Fitting a minibinder to the mixed surface of GldH

An exposed protein surface where aromatic and aliphatic side chains lie among charged and polar ones poses an awkward problem. A binder has to cover the nonpolar patches while compensating any polar group it takes out of water. The target here was such a protein, the gliding motility-associated lipoprotein GldH from Reichenbachiellaceae, and the binder had 64 residues. All the structures were computed, and every effect described is a prediction that no experiment has checked.

Target sequence: MRYLSTFILCIVLISCDSSRVYEDFNDMEEAFWHLDSIQTFTFQIEDPSQRYHLMANFRNASSYPFYNLYFQYTVKDSLDNILDQKLKQVNLFDPKTGEPYGSGLGDLFDHSFVLEEDYQFPAEGTYSLSFEQYMRRDTLPFILSVGARVEFAKQ

Starting binder sequence: DEEVEKLLKQINPKGGAFLFRSKDGKAVAYFRDENRKPHHYVLENGEAKEITREEADKMDLTPL

A model of the two together, with the target as the first chain:
Amino acid sequence: MRYLSTFILCIVLISCDSSRVYEDFNDMEEAFWHLDSIQTFTFQIEDPSQRYHLMANFRNASSYPFYNLYFQYTVKDSLDNILDQKLKQVNLFDPKTGEPYGSGLGDLFDHSFVLEEDYQFPAEGTYSLSFEQYMRRDTLPFILSVGARVEFAKQ
Amino acid sequence: DEEVEKLLKQINPKGGAFLFRSKDGKAVAYFRDENRKPHHYVLENGEAKEITREEADKMDLTPL
């Protein structure tokens, strides 16, 4: 039993490293996401010949008053050139039933959304992925964190 | 959707727009311009008309 538990732990640790290039989160002050609060995540791309998935991660409370989340994401290079900028709508709750999507812990729900599949960067270097909320509200309540993830695409 | 396409052609938002349907069936678009200022447009009688956020909020908008 002890050796099986140790073996399982080692397997989990090894597999956590395989696809992640970057992942980070910003905690939102008092769980408010103001329209002027652009959440920017900076990361390194070492191999521009590889393909990547770009992802947005959100944590919301159950009291979030909407079913969906509108946002803009922006990819920039180190010279502040916009490589891509797109509007995105995602659902945090089922609009018909009101059931939460995502992974729950108490009254908190974690969501992960793919923004770009098989994304190719033009060069080795530093890039940023930024998020701006578009919920037609100056202050968006009950968003606890906004995060970005970059991972290797599986080809 | 012909109404949505007509609306988008008239407003021609550079970065795109979020699209809605009002309770009475009108197409509505929301976007921010290059200065991050919000704009709402409704298609009425084949013409795009800018409306306020307050006017849009009264329309009971459903996402498209």

In the starting model, the binder's strands lay against the target's Tyr70, Leu87 and Tyr134, with salt bridges to nearby residues such as Glu132 and Arg136. Each variant was made from the best design so far, the parent, and compared with it.

The first substitution was F18K. The binder's Phe18, on its first strand, rested against the target's Tyr70, Leu87, Lys88, Gln89 and Tyr134. Adding F18K was predicted to weaken binding, and the parent stayed. The variant could not be placed reliably on the target, but a flexible, charged lysine would presumably be a poor stand-in for a ring lodged among largely nonpolar neighbours.

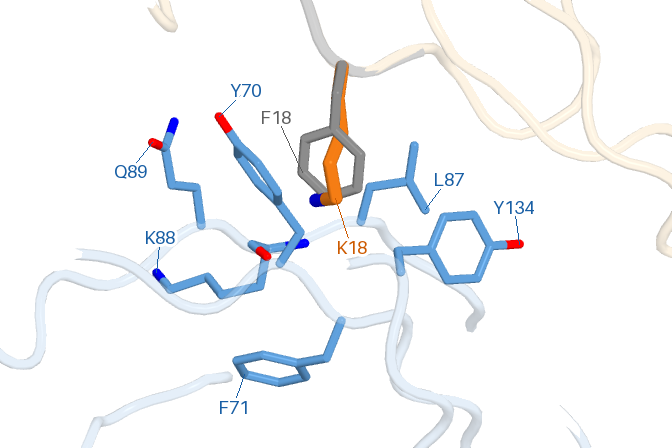
F18K overlaid on the parent's pose near the target's Tyr70, Leu87 and Tyr134, with the old side chain gray, the new one orange and target residues blue. Dashes in these pictures mark polar contacts in a single prediction; a bond that most other predictions lack is treated as absent in the text.

Y30M altered the binder's second strand, where Tyr30 lay against the target's Tyr134 and Arg136. Once methionine was in place, the binder was expected to hold the target more loosely, and the substitution was dropped. No dependable complex emerged. Methionine is hydrophobic, but it lacks the flat face that a ring offers to another aromatic or to an arginine, which may have been the loss.

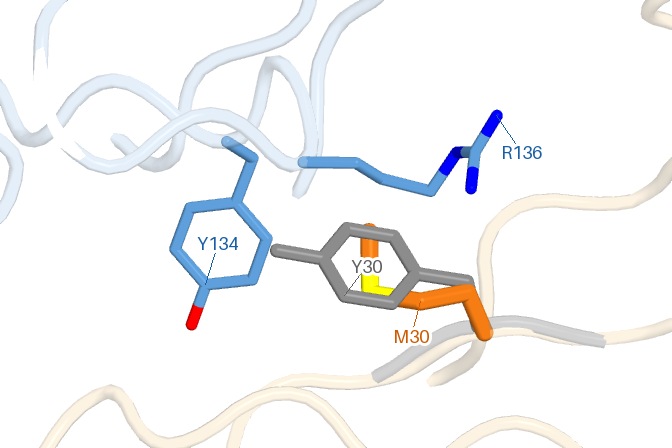
Y30M overlaid on the parent's pose, beside the target's Tyr134 and Arg136.

D57Q replaced Asp57, on the binder's second helix, which formed a salt bridge with the target's Arg136. Against this target, D57Q made for a worse binder in the prediction and was not kept. Its position on the target was uncertain. Glutamine can still form hydrogen bonds, so the likeliest cost was the missing negative charge opposite the arginine.

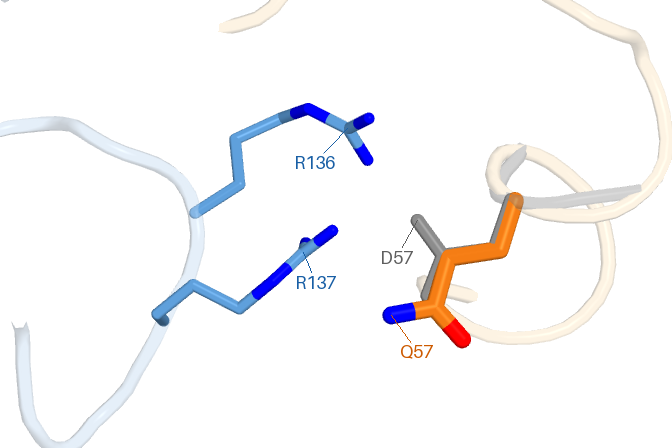
D57Q overlaid on the parent's pose, with the target's Arg136 and Arg137.

Next came R32K, on the second strand. The binder's Arg32 made a salt bridge with the target's Glu132, hydrogen-bonded to the backbone of Gln133 and leaned on Tyr134. With R32K, the computed interaction was favoured, and this variant became the parent. Lys32 kept those interactions, lay against the target's Leu35 and took a hydrogen bond to its backbone. The binder's Arg36, which had held that bond, switched to the backbone of the target's Asp36. The smaller charged tip of lysine may simply have fitted this corner better.

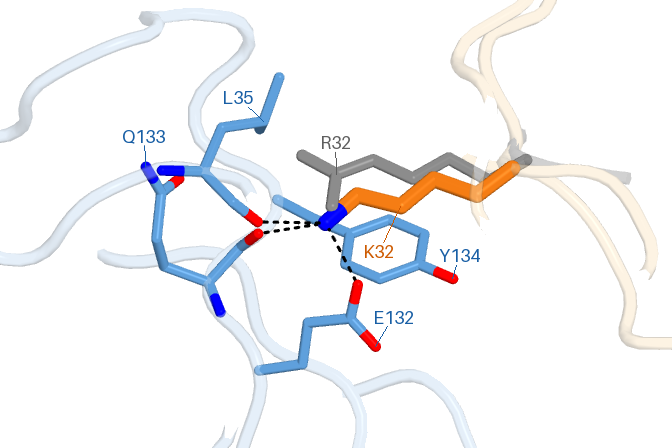
R32K among the target's Leu35, Glu132, Gln133 and Tyr134.

A17E, Y30F, R36Y and D57E were then made together. In the binder, Ala17 grazed the target's Leu87, Tyr30 met Tyr134 and Arg136, and Asp57 paired with Arg136 and Arg137. Its Arg36, on the third strand, bridged to Glu132, touched Ile38 and bonded to the Asp36 backbone. Carrying all four, the binder was predicted to attach far less firmly, and the set was discarded. There was no trustworthy structure to inspect. Losing the Glu132 salt bridge or putting a charge beside Leu87 could each have hurt, but no one substitution could be blamed.

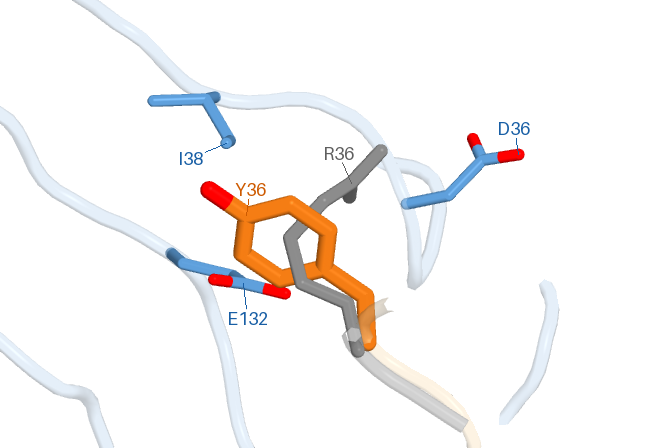
R36Y overlaid on the parent's pose, near the target's Asp36, Ile38 and Glu132.

F20Y added a hydroxyl to the binder's Phe20, a first-strand residue resting on the target's Tyr70. Modelled binding was enhanced by it, and it was carried forward. Tyr20 kept the Tyr70 contact and also reached the target's Arg136. The position apparently lay where a nonpolar patch met polar surroundings, a setting that suits a ring with a polar tip.

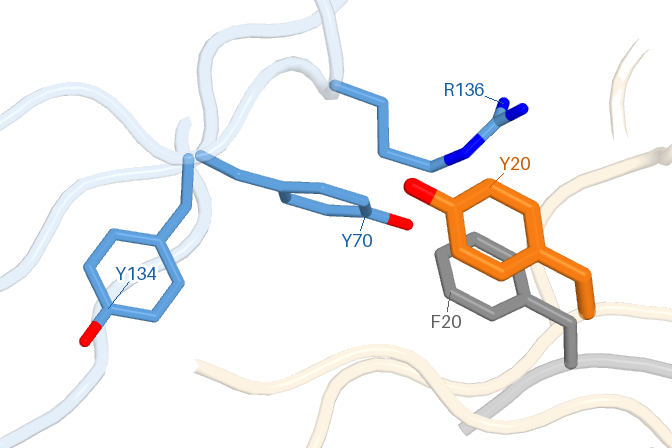
F20Y with the target's Tyr70, Tyr134 and Arg136.

R36W exchanged the binder's Arg36, then engaged with the target's Asp36, Ile38 and Glu132, for a large neutral ring. Adding it was expected to make binding weaker, so the parent was retained. The binder shifted on the target, and Trp36 settled against Ile82 and Asp84. The binder's Phe18 gained the target's Phe71, Leu19 made a backbone hydrogen bond to Tyr70, and Tyr20 bonded to the Tyr134 backbone. However, its Tyr30 left Arg136 and its Lys32 left Leu35. In this sequence, the new contacts seemingly did not repay those given up.

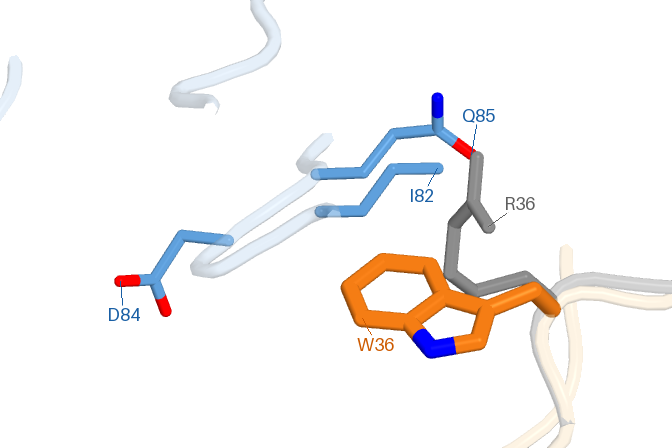
R36W with the old binder overlaid on the new pose, beside the target's Ile82, Asp84 and Gln85.

G15I put a side chain on a binder loop where Gly15 only brushed the target's Leu87. With isoleucine there, the binder was predicted to bind more tightly, and the variant took over as parent. Ile15 lay against the target's Gln72, Gln85 and Leu87. The branched hydrocarbon probably covered surface that glycine had left open, including the nonpolar stems of the glutamines, and it may also have steadied the loop.

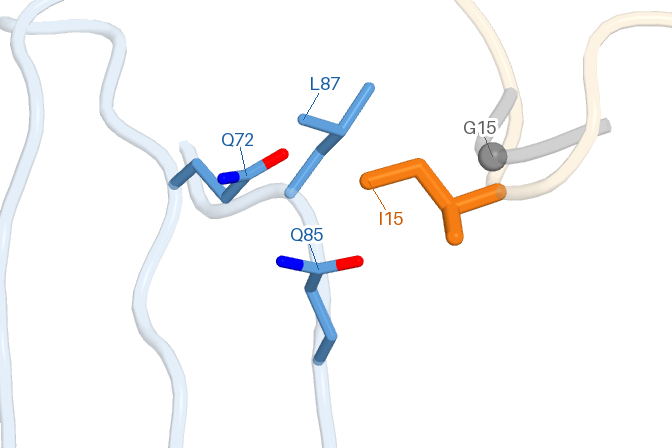
G15I against the target's Gln72, Gln85 and Leu87.

The next variant combined F18S, Y20V, R36Y and P63F. The binder's Phe18 contacted the target's Tyr70, Leu87, Lys88 and Tyr134, and its Tyr20 contacted Tyr70 and Arg136. Its Arg36 still engaged Asp36, Ile38 and Glu132, while Pro63, in its tail, skimmed Tyr67, Asn68 and Tyr70. The combination made for a far worse binder by computation and was set aside. No convincing binding mode was found. Stripping both rings from the target's Tyr70 was a plausible cause, although the four effects could not be separated.

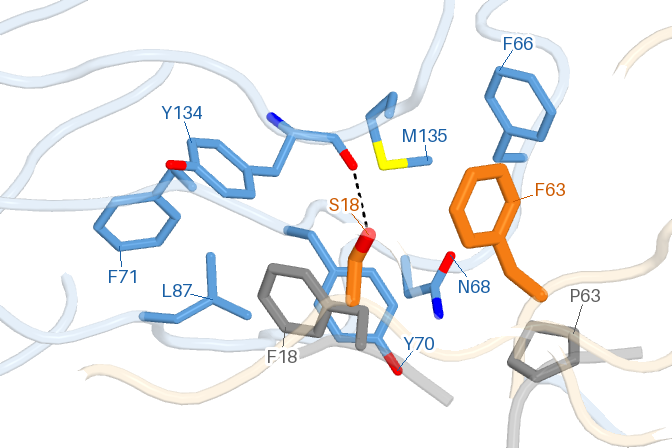
F18S and P63F, with target residues including Phe66, Tyr70, Leu87 and Tyr134.

R36W was then made in the parent containing Ile15, where the binder's Arg36 had the same partners, the target's Asp36, Ile38 and Glu132. Under this substitution the predicted interaction was strongly disfavoured, and the parent stood. The binder moved again, leaving Trp36 on the target's Gln85, and the gains at binder positions 18, 19 and 20 recurred. This time Ile15 also lost the target's Gln72, Gln85 and Leu87. The move appeared to undo what the isoleucine had contributed, which could explain the larger penalty.

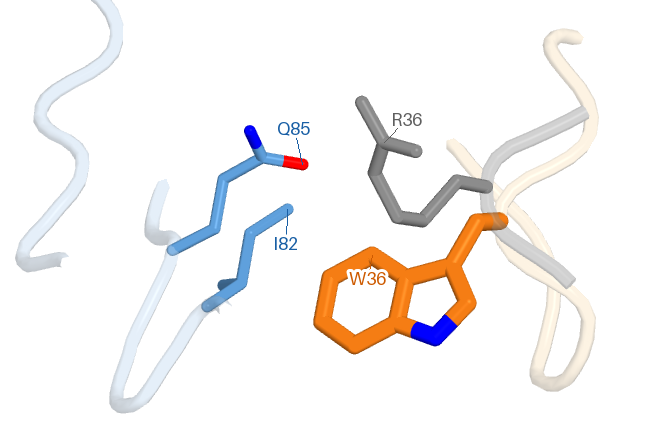
R36W with the old binder overlaid on the new pose, near the target's Ile82 and Gln85.

A27L, F31T, R36W and H39K followed as a group. The binder's Ala27, on the second strand, and His39, on the third, had no steady contact with the target. Its Phe31 barely reached Tyr134, and its Arg36 remained with Asp36, Ile38 and Glu132. Carrying these four, the binder was expected to attach more firmly, and all of them passed into the new parent.

The pose shifted, placing Trp36 on the target's Ile82 and Gln85 and Thr31 lightly against Leu87, while Leu27 and Lys39 made no lasting contact. The binder's Phe18 gained Phe71, and its Leu19 formed the backbone hydrogen bond to Tyr70. Its Tyr30 lost Arg136 and its Ile15 lost Gln72 and Gln85, but Ile15 now made a backbone-to-backbone hydrogen bond with Leu87. Since R36W alone had twice lowered predicted binding, its companions presumably helped the binder settle into the shifted position. The contacts did not show which of them mattered.

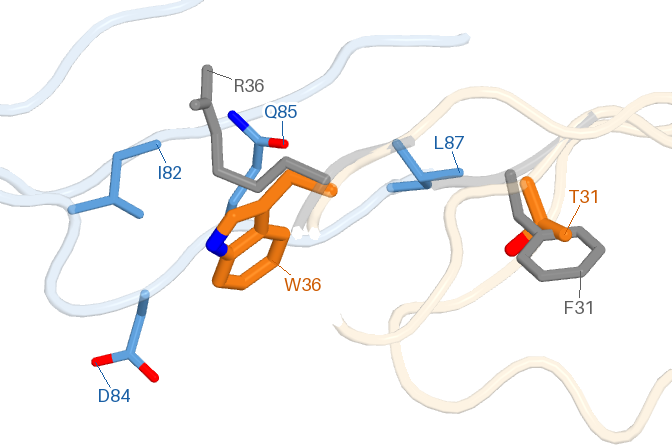
R36W and F31T with the old binder overlaid on the new pose, beside the target's Ile82, Asp84, Gln85 and Leu87.

L19V changed the binder's Leu19, on the first strand, whose contact was the backbone hydrogen bond to the target's Tyr70. Computed binding was enhanced, and valine was kept. Val19 made the same bond, and the binder's Ile15 picked up the target's Lys86. The new side chain added no contact to explain the gain. Beta-branched residues favour strand geometry, so valine may have helped to hold the backbone in shape.

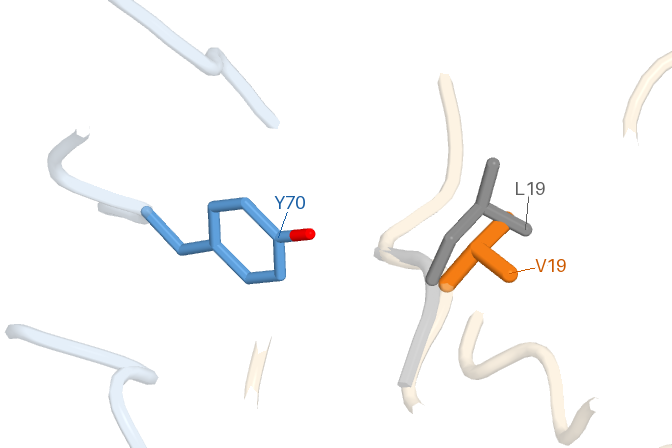
L19V beside the target's Tyr70.

G16Q replaced the binder's Gly16, a loop residue in glancing contact with the target's Leu87. Adding G16Q was predicted to make binding much weaker, and glycine stayed. Gln16 did rest on Leu87, and the binder's Leu61 and Thr62 gained hydrogen bonds to Arg137. But the neighbouring Ile15 lost both its Lys86 contact and its backbone bond with Leu87. Glycine probably allowed a loop shape that a residue with a side chain could not easily adopt.

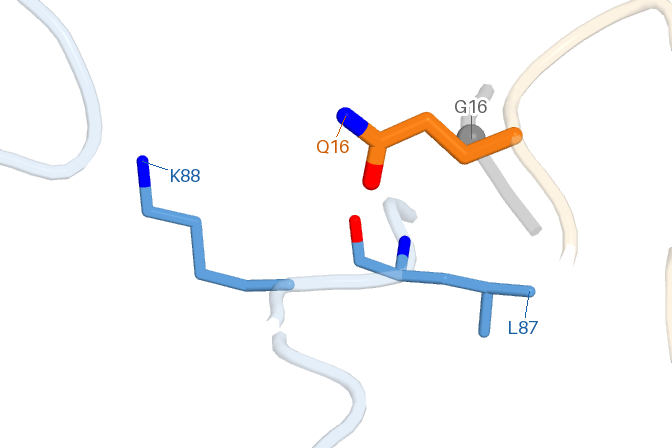
G16Q next to the target's Leu87 and Lys88.

L61K was made in the binder's tail, where Leu61 lay along the target's Arg136. Once lysine was introduced, the binder was expected to bind far more loosely, and the parent was unchanged. The modelling gave no reliable placement. A positive charge beside the arginine would probably have been repelled, besides replacing a nonpolar contact.

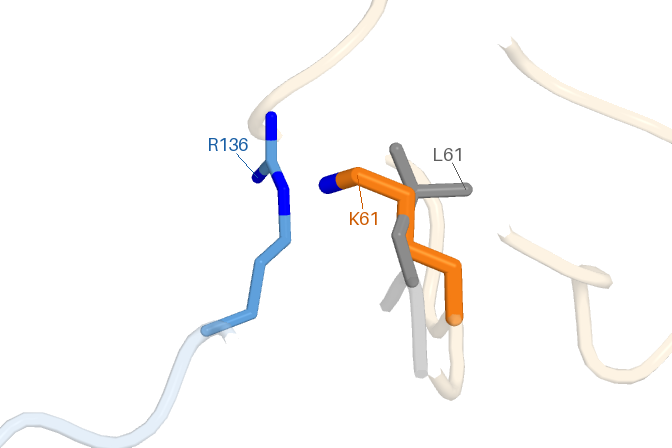
L61K overlaid on the parent's pose, beside the target's Arg136.

L61V shortened the same leucine, still resting on the target's Arg136 in the parent. It made for a worse binder in the prediction, though by less than lysine had, and was not retained. Val61 still touched Arg136. Taken together, the two variants suggested that the position needed an uncharged side chain with enough reach to cover the arginine's stem.

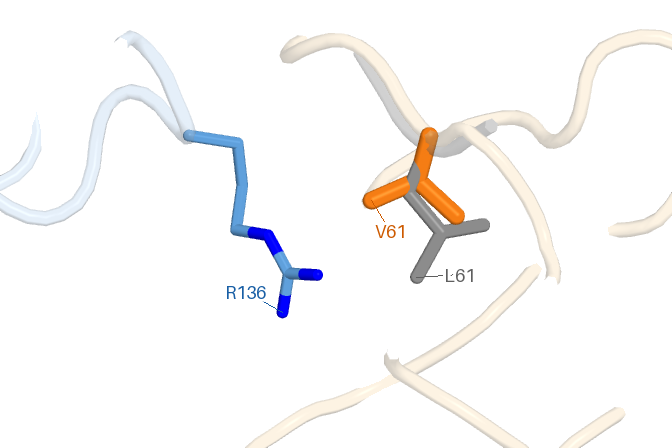
L61V against the target's Arg136.

F18Y added a hydroxyl to the binder's Phe18, by then surrounded by the target's Tyr70, Phe71, Leu87, Lys88 and Tyr134. With F18Y, the modelled interaction was strongly disfavoured, and phenylalanine remained. Tyr18 kept all those neighbours and hydrogen-bonded to the backbone of Phe71, Gln72 and Lys88, while the binder's Tyr30 gained a hydrogen bond to Tyr134. Meanwhile its Ile15 lost Lys86 and its Pro63 lost Phe66. The extra bonds may not have paid for burying a hydroxyl in a snug site, and making room for it may have disturbed both ends of the interface.

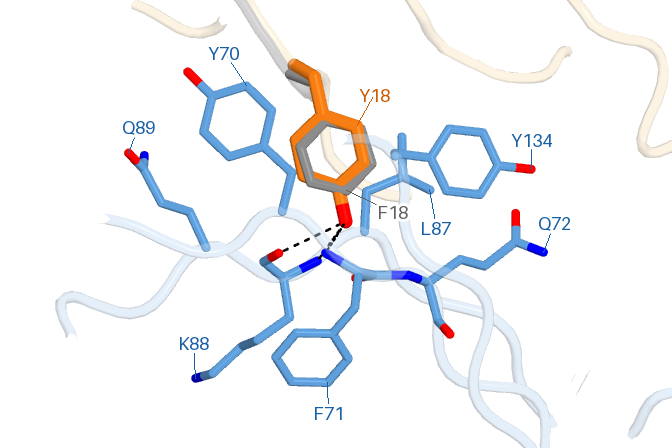
F18Y among target residues including Tyr70, Phe71, Gln72, Leu87, Lys88 and Tyr134.

The best design overall was therefore the parent established by L19V, carrying G15I, L19V, F20Y, A27L, F31T, R32K, R36W and H39K. It was predicted to bind far better than the starting design, and its interface was modelled with confidence.

Final binder sequence: DEEVEKLLKQINPKIGAFVYRSKDGKLVAYTKDENWKPKHYVLENGEAKEITREEADKMDLTPL

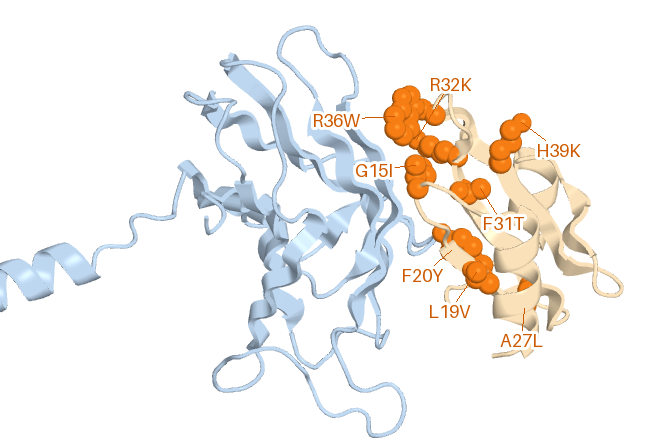
The whole final complex, with the target pale blue, the binder pale orange and side chains that differ from the start shown as orange spheres.

The predictions favoured a binder with aromatic rings over the target's Tyr70, Leu87 and Tyr134. That meant phenylalanine at binder position 18, where both a charge and a hydroxyl were penalised, and tyrosine at 20 and 30, with the Tyr20 hydroxyl reaching the target's Tyr134 backbone. Around this core they favoured backbone hydrogen bonds, from Ile15 to the target's Leu87 and from Val19 to its Tyr70, with glycine left at 16. The binder's Pro63 and Leu64 extended the interface toward the target's Phe66 and Tyr67, though neither was tested alone.

The target's Arg136 was best met by aspartate at binder position 57 and leucine at 61. On the other flank, the binder's Lys32 ended up hydrogen-bonded to the target's Gln72 and Gln85, and its Trp36 covered Ile82, Asp84 and Gln85, but tryptophan was favoured only together with the substitutions at 27, 31 and 39. The predictions argued against removing the core rings, neutralising Asp57, putting a positive charge beside the target's Arg136, or gaining local contacts at the expense of the Ile15 loop.